# Nanobody mutations against a Rhizobium hydrolase

The target, a HAD family hydrolase from Rhizobium: MLKWMIFDADGVLVDSELVAAVVLTEQLTKAGVAISGQFVRSCLMGRTRTGVERILRRYFQFIVPSTFWESYYIERACRFEKELAIVPEAANCIQAFRDKGIKTVVATDASQSKVSRNFEIVGLTAMFDFPIISGAALATSKRSKTYFARVLELLNVDAEECAFIDDRCFSARNAMHMGIRSYGYVGPGAHGDSLRFSKANIPMILNLGDLVQIASCD

The starting nanobody binder, numbered sequentially along its chain: EVQLVESGGGLVQPGGSLRLSCAASGRTLDDDVMGWFRQAPGQEREFVALIYPGDGSTDYSDSAKGRFTISRDNAKNTVYLQMNSLKPEDTGVYFCAAVSTDPEEDEYWGQGTQVTVSS

The two are predicted to dock like this:
């Protein structure tokens, strides 16, 4: 019996990754880098600062100035205040699980403060049954099964009693390998991991409104 | 071991055509953003063309638009660059690159193939 539905935030509940990619593309273009938004979304988003800098240096002959990242984060925060949107059906999806007595929680690699602010902007505050479970606060990430083990411990549940949705295949795959029913979000705002989800045999969700029926089916 | 091996370079007259190939081993390319880059003597390596996984959308540099076509054959684990209407300024070493859309994975780079456009 399903007791918890676990949501990623960025790219699943809020379109923050899409907005962040737009800002990064604009900042790189302003700096003279001949780079497309599609490359930024596909190859740069989610990498460490060092990884991004390596790709930019090697493939675009751009050495990132020391002030670049602070400027980017300031502009990104400003852009979130103006343009951040809730993913279609996200609020209805969360409420539908709660109406069935299934508790809801957020699992993120982002900081708790970033996600909390983004939820205030889009109106998702107070829709969850547990504090945001941030990998940064746990000194781990969704790239490791350790993160999901700690989530299960915090919620005091078995993996079979949980379901998880993320727009990133590596994350959903790690949850699946822990025994958590896992889904790949591929609708508006998502990172775009459809090919990877398909190869990993992870069910894909295009419309969050369909998730409660699919994930609740025993 | 992942290897990208370019081929198809050579000497060609202005206005001619060449087709470059990049064959991969040790990794399937169908999840990667594949690209061609070139380097003329004494110059920095520059972007030429990119092809994305999934829908196969492409990006081209200004110098390549309308003359070059990037394509991929996932069954052969190979990416191609069809170069038409070649000019002397297209001379250089052409490198194939693979950039994973998984941020945990490395980028890969071929050894290059020489293209020389001269009369």
């Amino acid at each position: 019996m399903l007791k918890w539905m676990i949501f990623d935030a960025d790219g699943v509940l809020v379109d923050s990754e899409l907005v962040a990619a737009v800002v990064l593309t604009e900042q790189l273009t302003k700096a003279g880098v001949a780079i497309s938004g599609q490359f930024v979304r596909s190859c740069l988003m989610g990498r460490t600062r060092t990884g991004v800098e390596r790709i930019l240096r090697r493939y675009f002959q751009f050495i990132v100035p020391s002030t670049f990242w602070e400027s980017y984060y300031i502009e990104r925060a400003c852009r979130f205040e103006k343009e951040l949107a809730i993913v279609p059906e996200a609020a209805n999806c969360i409420q539908a699980f709660r109406d069935k007595g299934i508790k809801t929680v957020v699992a993120t690699d982002a900081s708790q403060s970033k996600v909390s602010r983004n939820f205030e902007i889009v109106g998702l505050t107070a829709m969850f049954d547990f504090p945001i479970i941030s990998g940064a606060a746990l000194a781990t990430s969704k790239r490791s099964k350790t993160y999901f083990a700690r989530v299960l411990e915090l919620l005091n549940v078995d993996a079979e009693e949980c379901a998880f949705i993320d727009d990133r295949c590596f994350s959903a795959r790690n949850a699946m390998h822990m025994g958590i029913r896992s889904y790949g979000y591929v609708g508006p705002g998502a990172h775009g991991d459809s090919l990877r989800f398909s190869k990993a045999n992870i069910p894909m969700i295009l419309n969050l409104g369909d998730l409660v029926q699919i994930a609740s089916c025993d | 071991e992942v290897q990208l091996v370019e081929s198809g370079g050579g000497l060609v007259q202005p206005g001619g055509s060449l087709r470059l190939s990049c064959a991969a081993s040790g990794r399937t390319l169908d999840d990667d953003v594949m690209g061609w880059f070139r380097q003329a003597p004494g110059q920095e390596r520059e972007f030429v063309a990119l092809i994305y996984p999934g829908d196969g959308s492409t990006d081209y540099s200004d110098s390549a638009k309308g003359r070059f076509t990037i394509s991929r054959d996932n069954a052969k684990n190979t990416v191609y660059l069809q170069m038409n209407s070649l000019k002397p300024e297209d001379t250089g070493v052409y490198f194939c690159a693979a950039v994973s859309t998984d941020p945990e994975e490395d980028e890969y780079w071929g050894q290059g193939t020489q293209v020389t456009v001269s009369s």

Every structure and binding outcome here is a computer prediction, not a measurement.

1. In the binder's CDR3 loop, Thr101 packs against target Ser42 and hydrogen-bonds to Arg196. What follows from changing Thr101 to Ile? Predicted affinity is much lower, so the starting design remains the reference, the best so far. Isoleucine touches both target residues but loses the hydrogen bond. It keeps threonine's branched shape without the hydroxyl, which suggests that this spot favors a polar group.

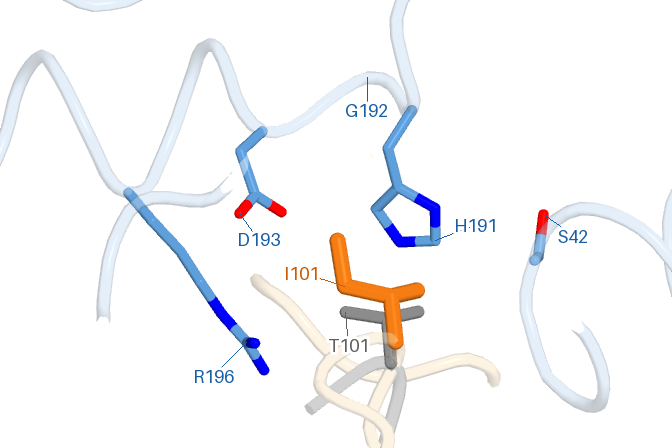
Thr101 to Ile near target Ser42, His191 and Arg196, with the old side chain gray, the new one orange and target residues blue. Here and below, any dashes link polar atoms that lie close in one sampled model; a bond that most other predictions lack is treated as absent in the text.

2. Also in CDR3, Ala98 grazes target Tyr59, while Glu107 forms a salt bridge with Arg54 and rests on Ile55 and Tyr59. How does Ala98 to Ile with Glu107 to Asp fare? Predicted affinity falls steeply, and both mutations are dropped. No reliable bound arrangement emerges, so there are no new contacts to interpret. A bulky isoleucine might disturb the base of the loop, but this round cannot separate the mutations.

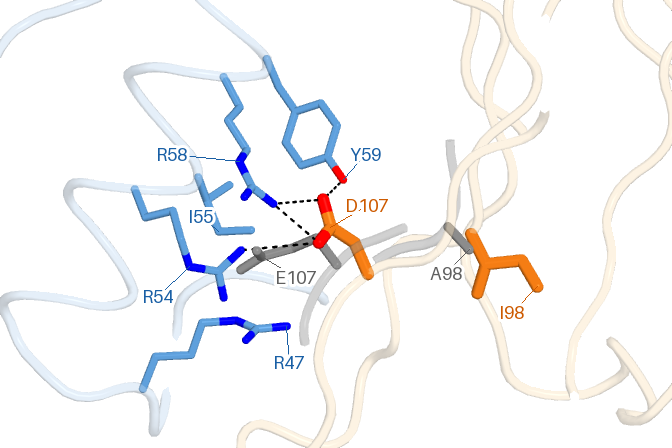
Ala98 to Ile and Glu107 to Asp, with target Arg54, Ile55 and Tyr59.

3. In CDR2, Leu50 lies against target Phe39, and Asp59 hydrogen-bonds to Ser36. What is the effect of Leu50 to Phe with Asp59 to Glu? The pair raises predicted affinity and enters the reference. Phe50 reaches target Phe60 as well as Phe39, Glu59 keeps the bond to Ser36, and the backbone of binder Tyr108 gains a hydrogen bond to target Tyr59. A broader ring plausibly suits this aromatic patch, though either mutation could be responsible.

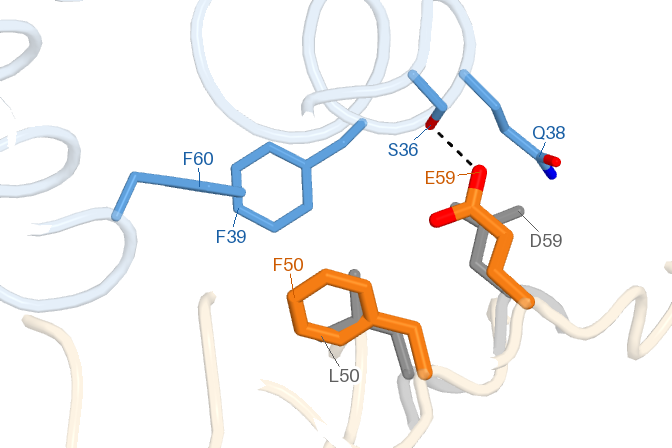
Leu50 to Phe and Asp59 to Glu, with target Ser36, Phe39 and Phe60.

4. Asp32 in CDR1 has no lasting contact with the target. What happens on changing Asp32 to Tyr? Predicted affinity is higher, and Tyr32 is carried forward. The ring only brushes target Arg196, too little to explain the gain. Elsewhere, binder Asp31 and Glu105 form salt bridges with Arg196, while Glu105 and Tyr108 lose backbone hydrogen bonds to the target. The benefit may be indirect, through how the loops settle.

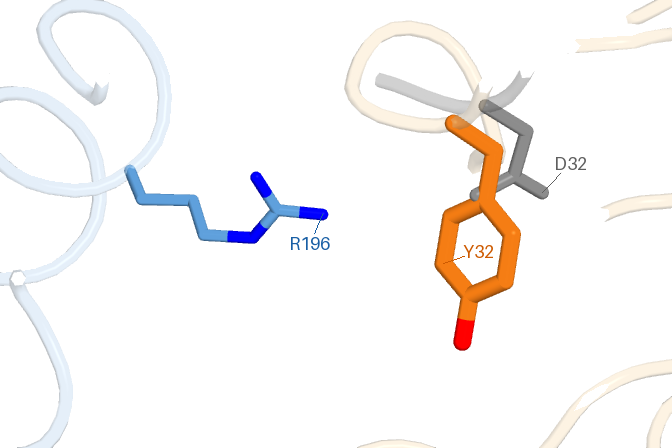
Asp32 to Tyr, with target Arg196.

5. In the reference, CDR3's Asp102 packs against target Phe170 and Arg196. Glu107 pairs with Arg47, Arg54 and Arg58 and touches Ile55 and Tyr59. Where does Asp102 to Pro with Glu107 to Arg lead? It gives lower predicted affinity, and neither is kept. Pro102 lies against target Cys43, Gly46 and Arg47, with a backbone bond to Arg196. Arg107 brings positive charge to the arginines that glutamate attracted. Repulsion is a likely cost, although the rigid proline may also contribute.

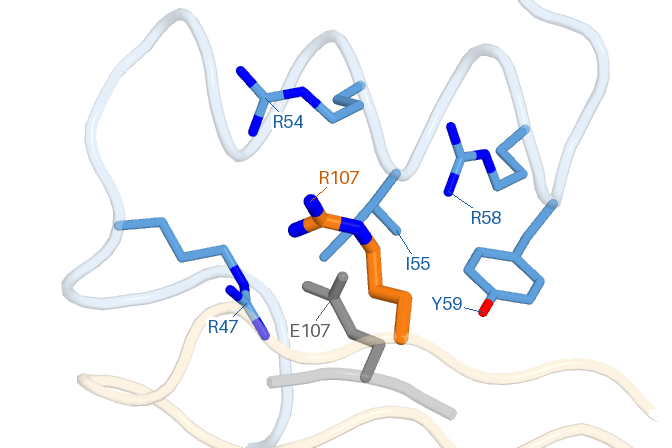
Glu107 to Arg, with target Arg47, Arg54 and Arg58.

6. Tyr52 in CDR2 covers target Gln38, Phe39 and Ser42 and hydrogen-bonds to the Phe39 backbone. Pro103 in CDR3 rests on Gly46, Arg47 and Phe170. What comes of Tyr52 to Asn with Pro103 to Ile? Predicted affinity is far lower, leaving the reference unchanged. Asn52 offers only a hydrogen bond to Ser42, and Ile103 sits against Arg143 and Phe170. Binder Phe50 also loses target Phe60, and Glu59 loses Ser36. Removing both a broad ring and a loop-stiffening proline probably unsettles the fit.

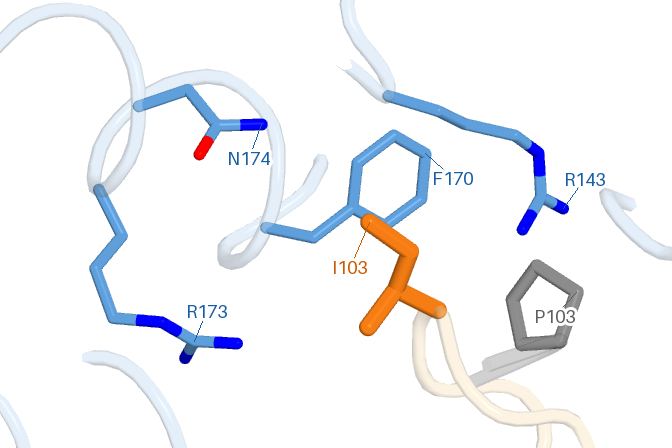
Pro103 to Ile near target Arg143 and Phe170, with the old binder laid onto the new pose.

7. Val33 in CDR1 touches target Cys43. Thr101, against Ser42, now bonds to His191 through its backbone as well as to Arg196. How do Val33 to Pro and Thr101 to Arg perform together? A large drop in predicted affinity rules the pair out. Pro33 still meets Cys43, while Arg101 keeps Ser42 but trades its hydrogen bonds for a backbone bond to Arg168. A long, positive side chain may fit poorly among target arginines, and proline could also distort CDR1.

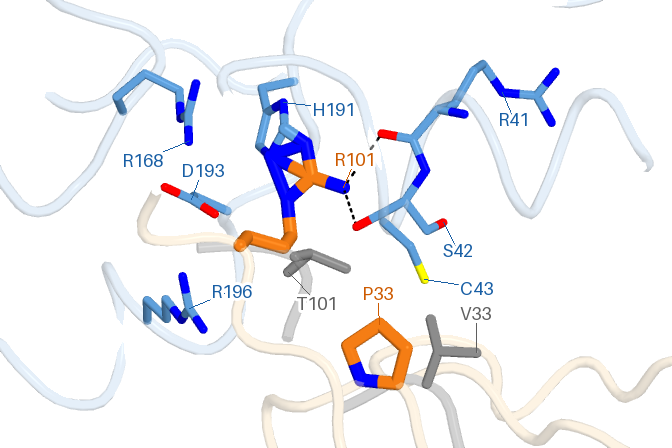
Val33 to Pro and Thr101 to Arg, with target Ser42, Cys43, Arg168 and Arg196.

8. Ser100 in CDR3 hydrogen-bonds to target Arg196 and, through its backbone, to Arg47, while Tyr52 lies over Gln38, Phe39 and Ser42. What results from Tyr52 to Arg with Ser100 to Ile? Predicted affinity drops sharply, and the reference stands. The binder has no dependable placement, so any explanation is tentative. Arginine may be a poor substitute for the ring, and isoleucine puts hydrophobic bulk where a small polar group was.

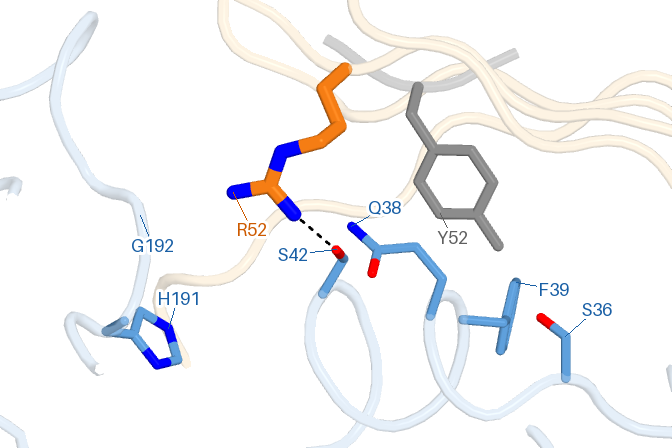
Tyr52 to Arg, with target Gln38, Phe39 and Ser42.

9. Binder Phe50 contacts target Phe39 and Phe60, and Glu107 faces Arg47, Arg54 and Arg58. What does Phe50 to Tyr with Glu107 to Arg do? The combination has much lower predicted affinity and is set aside. Tyr50 keeps Phe39 but loses Phe60. Arg107 touches Ile55 and again lies near the like charges of Arg47 and Arg54. Both reduced aromatic packing and repulsion could contribute.

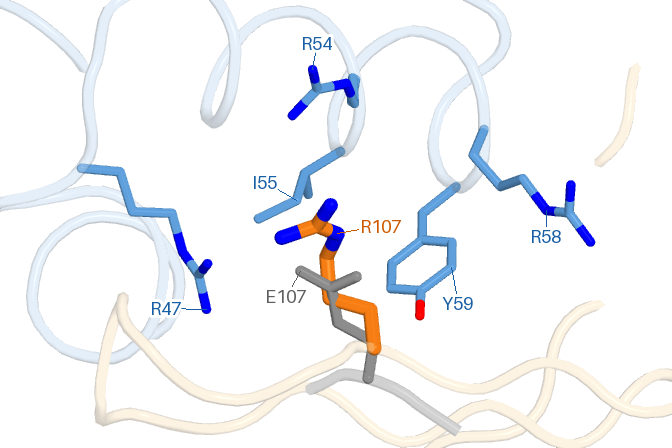
Glu107 to Arg, with target Arg47, Arg54 and Ile55.

10. Asp31 in CDR1 forms salt bridges with target Arg196 and Lys199, and its backbone bonds to Arg196. How does the design respond to changing Asp31 to Tyr? Predicted affinity is lower, so aspartate stays. Tyrosine packs against Leu195, Arg196 and Lys199, but the salt bridges and backbone bond disappear. On this positive stretch of helix, complementary charge appears to be worth more than extra surface.

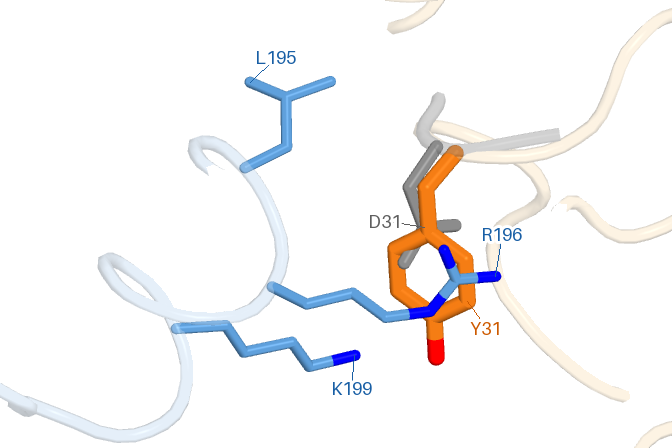
Asp31 to Tyr, with target Leu195, Arg196 and Lys199.

11. Binder Ser100 bonds to target Arg47 and Arg196, and Thr101 to His191 and Arg196 while touching Ser42. What about Ser100 to Asn with Thr101 to Ala? Predicted affinity declines, and the pair is discarded. Asn100 preserves serine's hydrogen bonds, whereas Ala101 only skims its surroundings, and binder Glu105 loses its salt bridge to Arg196. The missing threonine hydroxyl is the likelier cause, in line with round 1, though alanine is not tested alone.

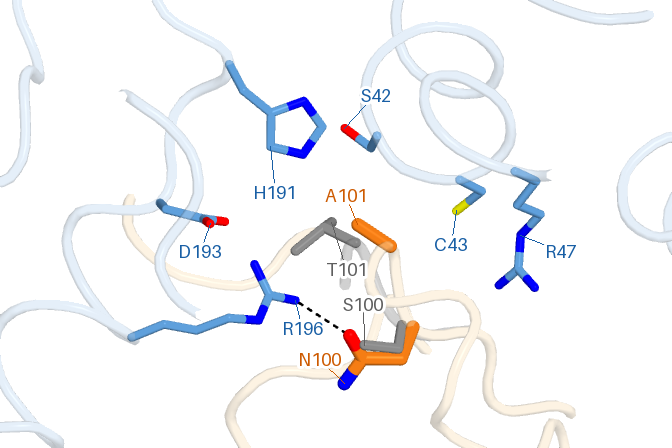
Ser100 to Asn and Thr101 to Ala, with target Ser42, Arg47, His191 and Arg196.

12. Binder Tyr52 spans target Gln38, Phe39 and Ser42. What is the result of changing Tyr52 to His? The reference keeps tyrosine, since histidine lowers predicted affinity. His52 packs against and hydrogen-bonds to Gln38 but no longer engages Phe39 or Ser42. The smaller ring probably lacks the reach to cover this surface and bond to the Phe39 backbone.

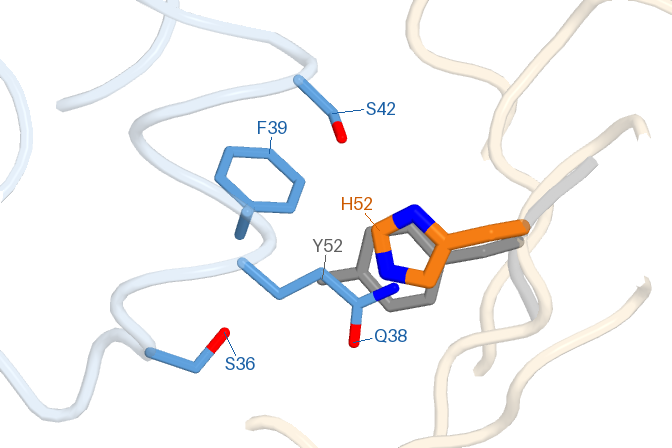
Tyr52 to His, with target Gln38, Phe39 and Ser42.

13. Binder Tyr32 makes only glancing contact with target Arg196. How does changing Tyr32 to Ile turn out? Predicted affinity goes down, and tyrosine is retained. Ile32 has no persistent target contact. Binder Glu105 and Glu107 lose salt bridges to Arg196 and Arg47 respectively, though Asp106 gains one to Arg54. Direct contacts explain little, but with round 4 this suggests that the ring helps position the loops, beyond simply replacing a charge.

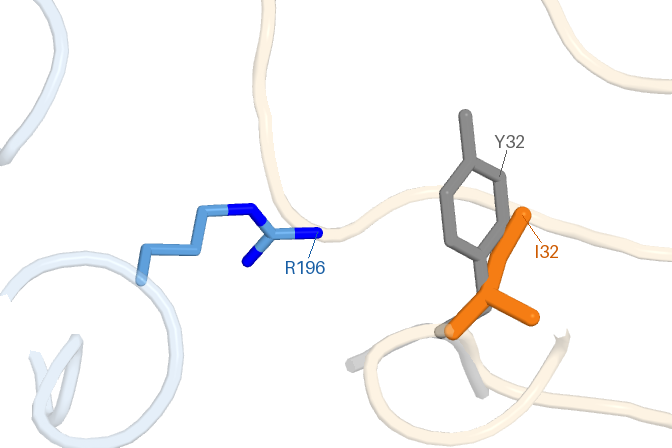
Tyr32 to Ile, with target Arg196.

14. Binder Phe50 sits against target Phe39 and Phe60. What does changing Phe50 to Tyr do on its own? Predicted affinity is lower, and Phe50 remains. Tyrosine touches the same partners, so the contacts do not account for the loss. Its hydroxyl may be costly to bury in a hydrophobic patch. The steeper fall in round 9 suggests that Arg107 adds a penalty of its own.

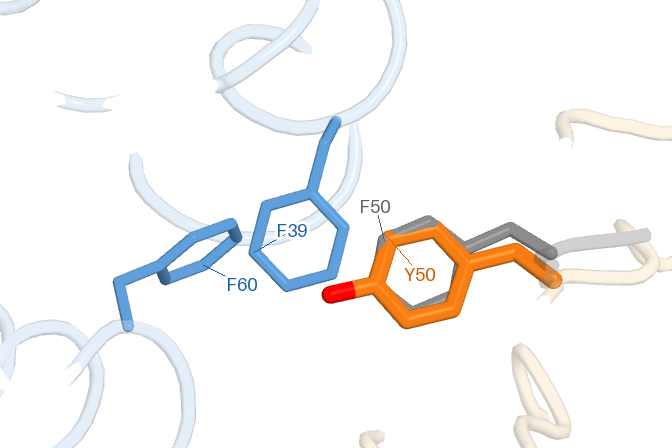
Phe50 to Tyr, with target Phe39 and Phe60.

15. Binder Tyr52 combines packing on target Gln38, Phe39 and Ser42 with a bond to the Phe39 backbone. What follows from changing Tyr52 to Asp? Predicted affinity is far lower, and the mutation is rejected. Asp52 touches only Gln38, and binder Ser57 loses its hydrogen bond to that residue. A short, charged side chain seems even less able than histidine to cover this uncharged surface.

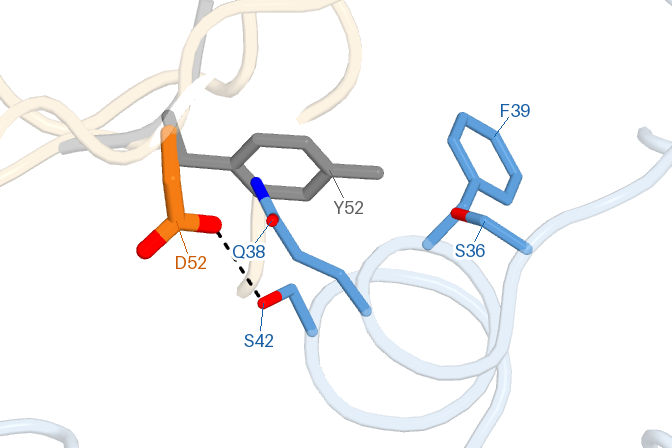
Tyr52 to Asp, with target Gln38, Phe39 and Ser42.

16. Binder Asp102 touches target Phe170 and Arg196, while Glu107 pairs with Arg47, Arg54 and Arg58 and packs on Ile55 and Tyr59. How does Asp102 to Ser with Glu107 to Asp compare? Predicted affinity is higher, and both join the reference. Ser102 still touches Arg196, and Asp107 keeps the salt bridges to Arg47 and Arg54. Other contacts are lost, including binder Glu104's salt bridge to Arg143, so the gain has no clear explanation and neither mutation can take the credit. That Asp107 is tolerated here points toward Ile98 as the problem in round 2, although the backgrounds differ.

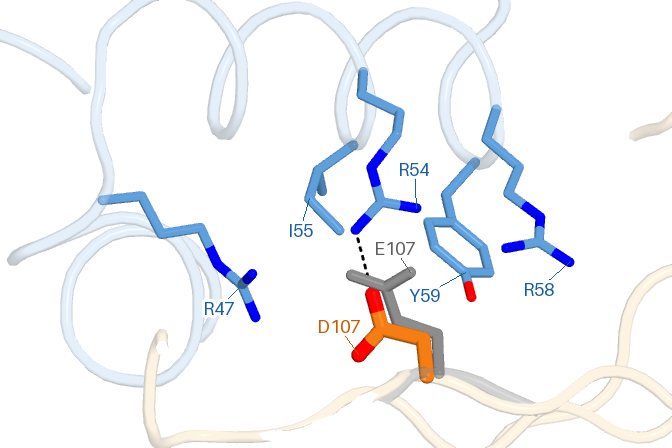
Glu107 to Asp, with target Arg47, Arg54 and Arg58.

The best design overall comes from round 16, with a confidently modelled interface and much higher predicted affinity than the start. It carries Asp32 to Tyr, Leu50 to Phe, Asp59 to Glu, Asp102 to Ser and Glu107 to Asp.

Its sequence: EVQLVESGGGLVQPGGSLRLSCAASGRTLDDYVMGWFRQAPGQEREFVAFIYPGDGSTEYSDSAKGRFTISRDNAKNTVYLQMNSLKPEDTGVYFCAAVSTSPEEDDYWGQGTQVTVSS

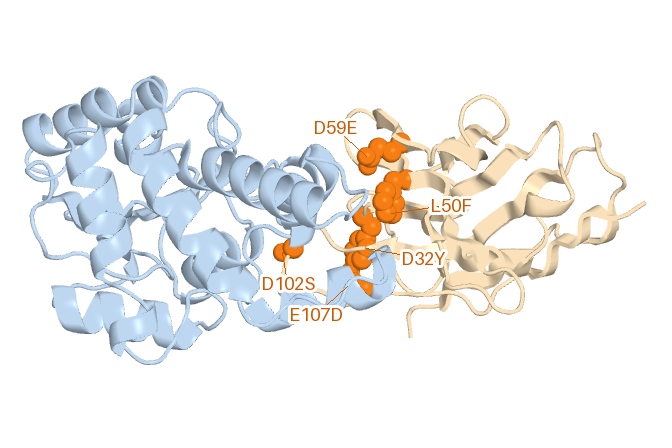
The final complex, with the target pale blue, the binder pale orange and side chains that differ from the start as orange spheres.

Against this target, the predictions favor aromatic rings on the uncharged surface and acidic side chains facing the positive patches. Binder position 50 favors phenylalanine against target Phe39 and Phe60, and position 52 favors tyrosine over Gln38, Phe39 and Ser42. Binder Phe37, Val99 and Trp109 pack on target Tyr59, though they were never varied.

Among the polar contacts, the predictions favor aspartate at binder position 31 for target Arg196 and Lys199, an acid at 107 for Arg47 and Arg54, and threonine at 101 to hydrogen-bond with Arg196. Tyrosine is preferred at 32 despite its slight contact. Glu59 and Ser102 are supported only as members of paired mutations.

The predictions disfavor smaller or charged side chains at binder position 52, an added hydroxyl at 50, loss of the charge at 31 or the hydroxyl at 101, and arginine at 107. Less certainly, they also disfavor isoleucine at 98, 100 and 103.